# Substitutions in a minibinder against a Streptomyces NERD domain-containing protein

The starting design is a 66-residue minibinder with four helices, modelled against a NERD domain-containing protein from Streptomyces.

Target sequence: MSTTMRARAERVVNTAVYGVATGAAGALVGAFTGGLGWALLIGGAAGVAGGKVGSGRPDSATRANARLTKLTSQELAPLTREGWYLLHGRAIGQDEDRVYHLCVPPTAHLVVVVMNWAWPQGATIFLDGAGELHAGGADASVAVDWVLHAADTVDNALKDRRKELGSTGIAQVLPVHDATVDNNGHVQFHQDHNDEDREINIVQGEALLDKMRTVTKSHNESRRTRRAAHNIFVFLDNAFPLAS

Starting binder: MRLEDDDDEFKLLAALYLEAFFTVDEDDDDEFFADFTDDDRRLFRAFEDQYSLPEVERRFREILAR

The binder's first helix lies along the target's N-terminal helix and reaches toward target W38, R223 and R227. Its middle section adds polar contacts, and its fourth helix begins beside target T80, R81 and Y85.

All structures and outcomes here come from computation, not from measurements of binding. Each mutant is compared with the parent sequence, meaning the best design so far.

## L to V at position 18

Binder L18, in the first helix, rests against target W38. Valine is predicted to weaken binding, so leucine stays. V18 still meets W38 and adds target L41, but its shorter, β-branched side chain suits a helix less well, which may explain the loss.

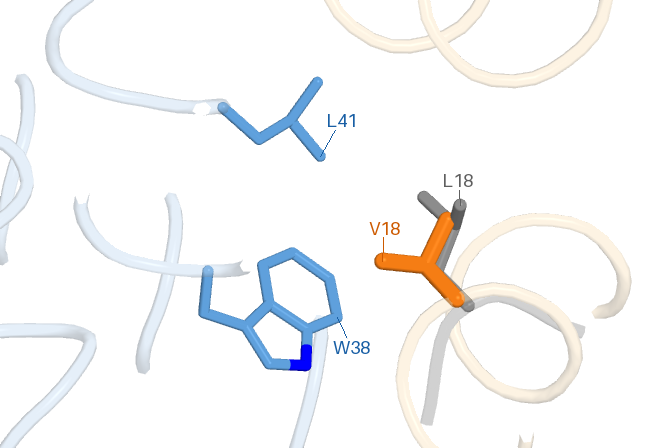
L to V at position 18 near target W38 and L41, with the old side chain gray, the new one orange and target residues blue. Dashes in these pictures mark polar contacts in a single prediction; only those that persist from model to model count as bonds in the text.

## K to I at position 11

In the same helix, binder K11 touches target V13. Isoleucine is predicted to be tolerated, with no clear gain, and is not adopted. It keeps that contact, suggesting that either side chain offers enough nonpolar surface.

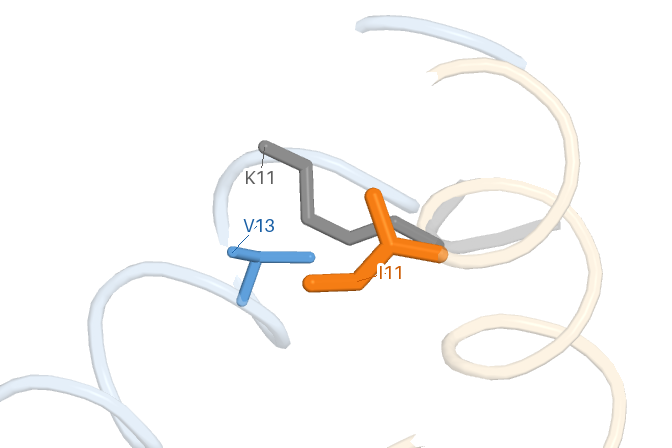
K to I at position 11, beside target V13.

## R to H at position 61

Binder R61, in the fourth helix, hydrogen-bonds to the backbone of target G44. By the model, the mutant is about as likely to bind, and the parent stands. H61 lies against target A45 and A46, perhaps making up for the lost bond.

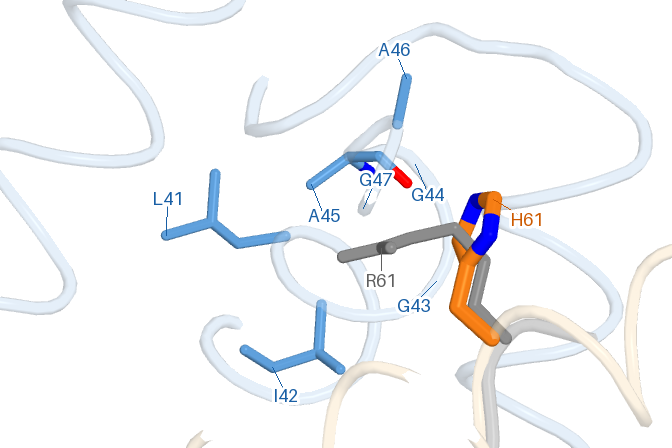
R to H at position 61, with target L41 through G47.

## L to H at position 16

From the first helix, binder L16 contacts target M5, R8 and A9. Histidine is predicted to be severely damaging and is dropped. The model cannot place this mutant reliably; a polar ring probably fits poorly among methionine, alanine and the arginine's aliphatic stem.

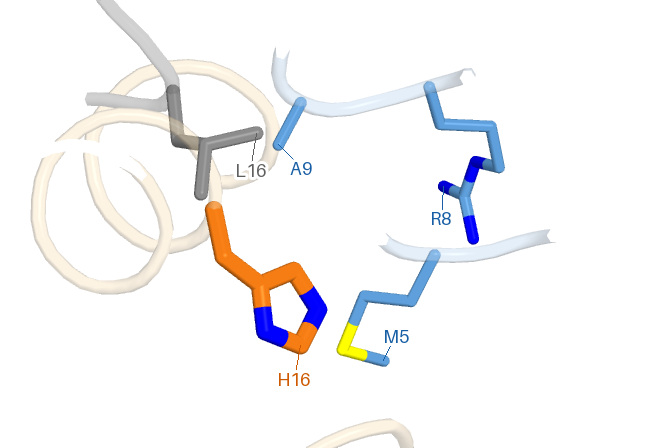
L to H at position 16, with target M5, R8 and A9.

## S to P at position 52

Just before the fourth helix, binder S52 hydrogen-bonds to the backbone of target T80 and touches target R81. Proline is predicted to destabilize the complex, so serine remains. The mutant's placement is uncertain, but proline cannot donate a hydrogen bond, which is a plausible cause.

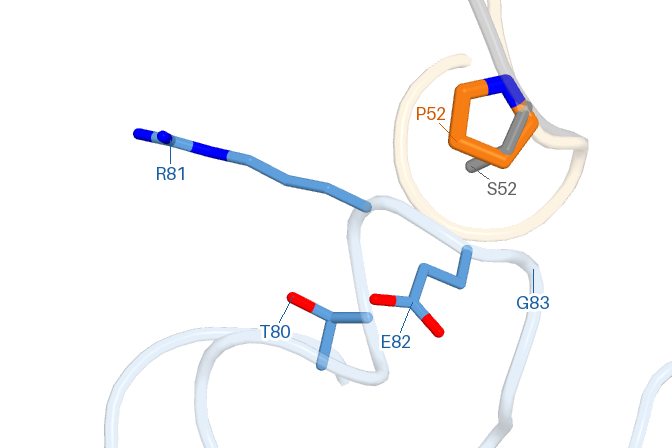
S to P at position 52, with target T80 through G83.

## P to H at position 54

Binder P54 sits at the start of the fourth helix, against target G83 and Y85. The predicted effect of histidine is strongly negative, and the parent is kept. No dependable arrangement emerges. Proline's compact, rigid ring may fit this surface while helping to start the helix.

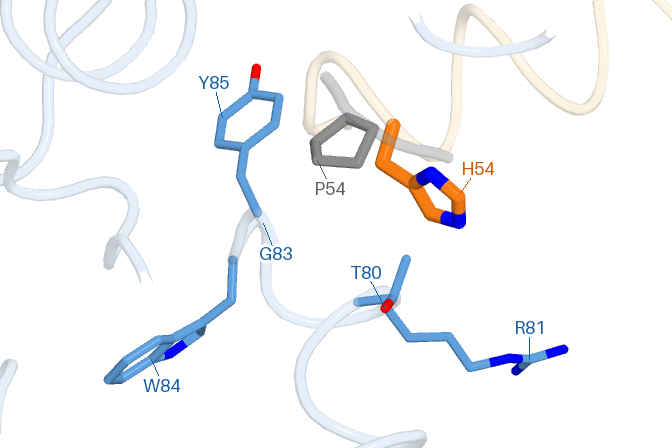
P to H at position 54, with target T80, R81, G83, W84 and Y85.

## P to E at position 54

Glutamate now replaces the same proline beside target G83 and Y85. This mutant is far less likely to bind, by the model, and is discarded. Its position on the target is unresolved too, consistent with a need for proline's shape.

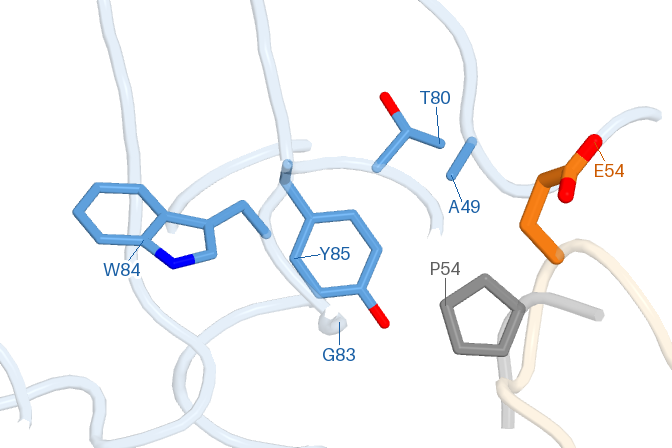
P to E at position 54, with target A49, T80, G83, W84 and Y85.

## E to H at position 55

Binder E55, next along the helix, touches target T80 and forms a salt bridge with target R81. Histidine is predicted to weaken binding sharply, so glutamate stays. The model finds no convincing fit, possibly because the negative charge facing R81 is gone.

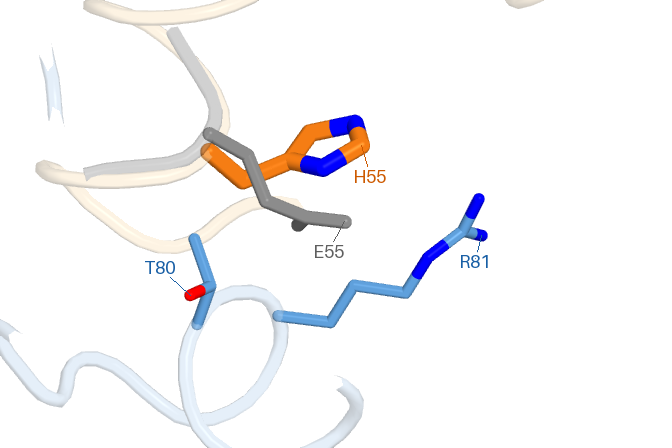
E to H at position 55, with target T80 and R81.

## A to F at position 20

Binder A20, in the first helix, only grazes target R223 and R227. Phenylalanine is predicted to strengthen binding and enters the parent sequence. F20 lies against R223, where an aromatic ring can plausibly cover the arginine's stem or engage its charge. Binder E9 also gains a salt bridge with target R6.

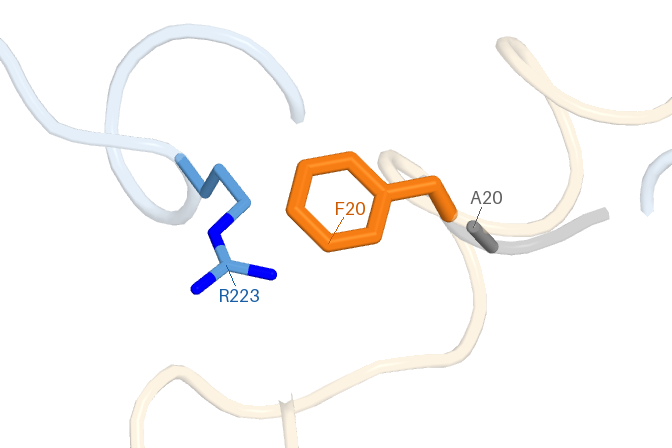
A to F at position 20, beside target R223.

## P to A at position 54

In the new parent, binder P54 contacts target G83, W84 and Y85. Alanine is predicted to destabilize the complex greatly and is not kept. Its placement is unreliable. Because alanine is small and uncharged, bulk or charge alone seems unable to explain the losses here.

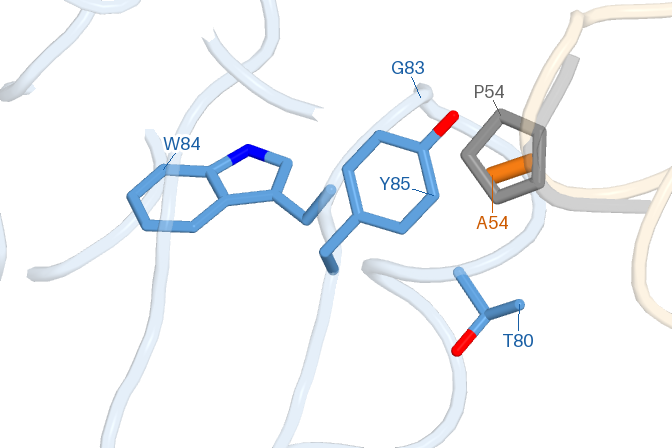
P to A at position 54, with target T80, G83, W84 and Y85.

## D to R at position 39

Binder D39, in the third helix, has no consistent contact with the target. The predicted effect of arginine is neutral, leaving the parent unchanged. R39 merely brushes target M1, so the position is probably too peripheral for its charge to matter much.

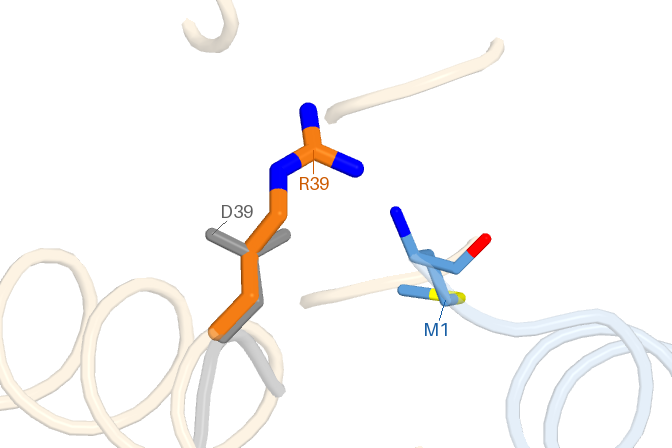
D to R at position 39, near target M1.

## P to L at position 54

Leucine takes the place of binder P54, which faces target G83, W84 and Y85. The substitution is predicted to be highly damaging, and proline stays. L54 keeps Y85 and reaches target F233, but loses G83 and W84. With four different replacements faring badly, proline's particular geometry is the likeliest requirement.

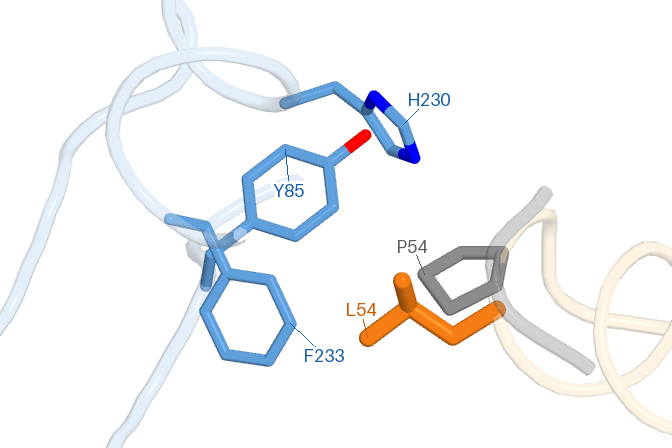
P to L at position 54, with the old binder overlaid on the new pose and target Y85, H230 and F233 drawn.

## E to D at position 19

Binder E19, in the first helix, forms a salt bridge with target R8 and touches target W38. Aspartate is predicted to leave binding essentially unchanged and is not carried forward. The shorter D19 loses both contacts and meets target V12, suggesting that this salt bridge is dispensable.

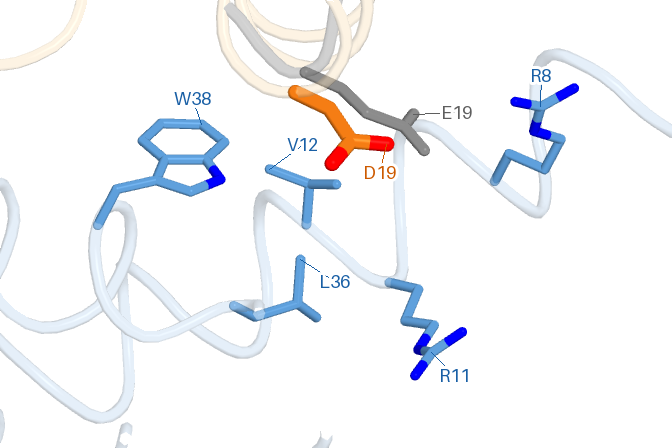
E to D at position 19, with target R8, R11, V12, L36 and W38.

## F to M at position 60

From the fourth helix, binder F60 contacts target V13, A16 and I42. Methionine is predicted to be advantageous and joins F20 in the parent sequence. M60 makes no persistent target contact, although binder R61 gains a hydrogen bond to the backbone of target G43. The contacts do not readily explain the gain.

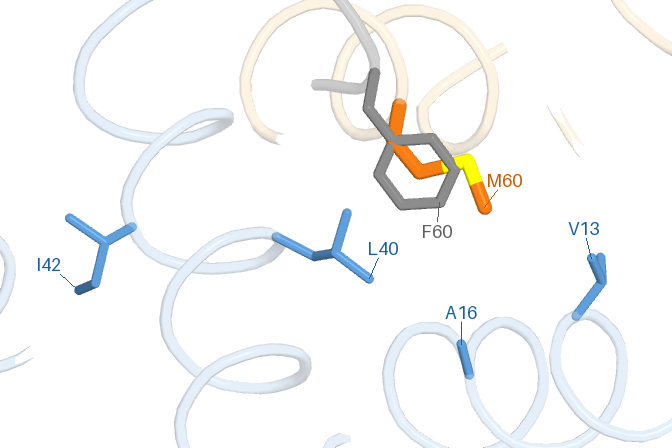
F to M at position 60, with target V13, A16, L40 and I42.

## F to S at position 22

Near the end of the first helix, binder F22 rests against target R227 and H230. By the model, serine makes the design much less likely to bind, so phenylalanine is retained. S22 only skims target L36 and R227, probably leaving empty the space the ring filled.

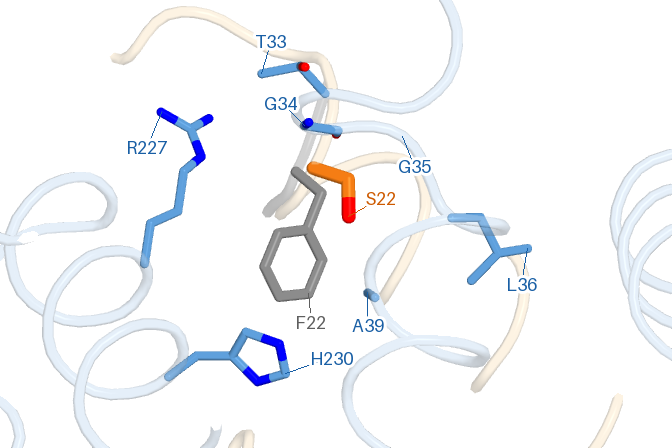
F to S at position 22, with target T33 through L36, A39, R227 and H230.

## F to I at position 21

Binder F21, also in the first helix, touches target R223 and R226, and its backbone hydrogen-bonds to target R227. Isoleucine is predicted to stabilize the complex and is carried forward. I21 keeps the R223 contact and the hydrogen bond but loses R226. A smaller side chain may sit more comfortably beside binder F20, though the contacts do not establish this.

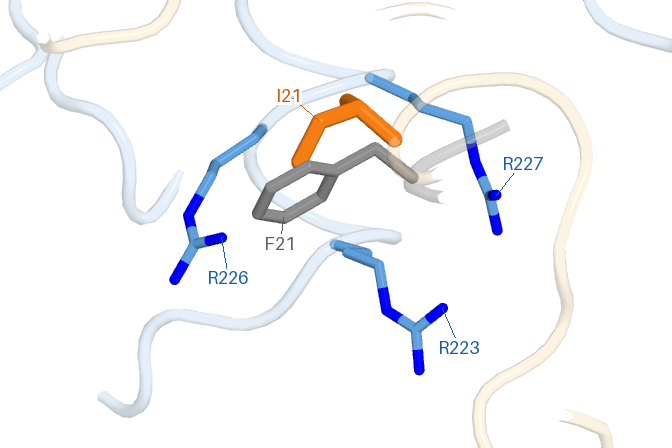
F to I at position 21, with target R223, R226 and R227.

## The resulting design and what the target wants

The best design combines A to F at position 20, F to I at position 21 and F to M at position 60. It is far more likely to bind than the start, by the model, and its interface is predicted with confidence. In this complex, binder M60 touches target W38.

Final binder: MRLEDDDDEFKLLAALYLEFIFTVDEDDDDEFFADFTDDDRRLFRAFEDQYSLPEVERRMREILAR

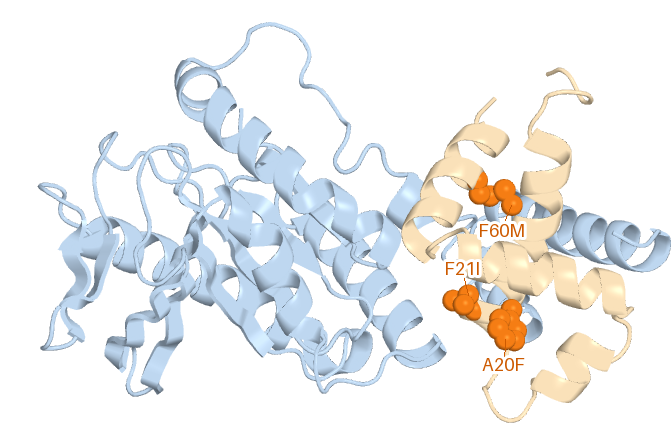
The whole final complex, with the target pale blue, the binder pale orange and the side chains that differ from the start as orange spheres.

Along the binder's first helix, the predictions favor nonpolar side chains: leucine at 16 against target M5, R8 and A9, and leucine at 18 against target W38. They favor phenylalanine at 20 and isoleucine at 21 beside target R223, and phenylalanine at 22 against target R227 and H230.

Around the start of the fourth helix, they favor a hydrogen-bonding serine at 52 for target T80, proline at 54 against target G83 and Y85, and glutamate at 55 near target R81, although that salt bridge is absent from the final model. Farther along, methionine is preferred to phenylalanine at 60. Binder positions 11, 19, 39 and 61 each tolerate the one alternative tried.

The predictions argue most strongly against replacing binder P54, putting histidine at 16 or 55, or shrinking 22 to serine. Valine at 18 and proline at 52 are also disfavored.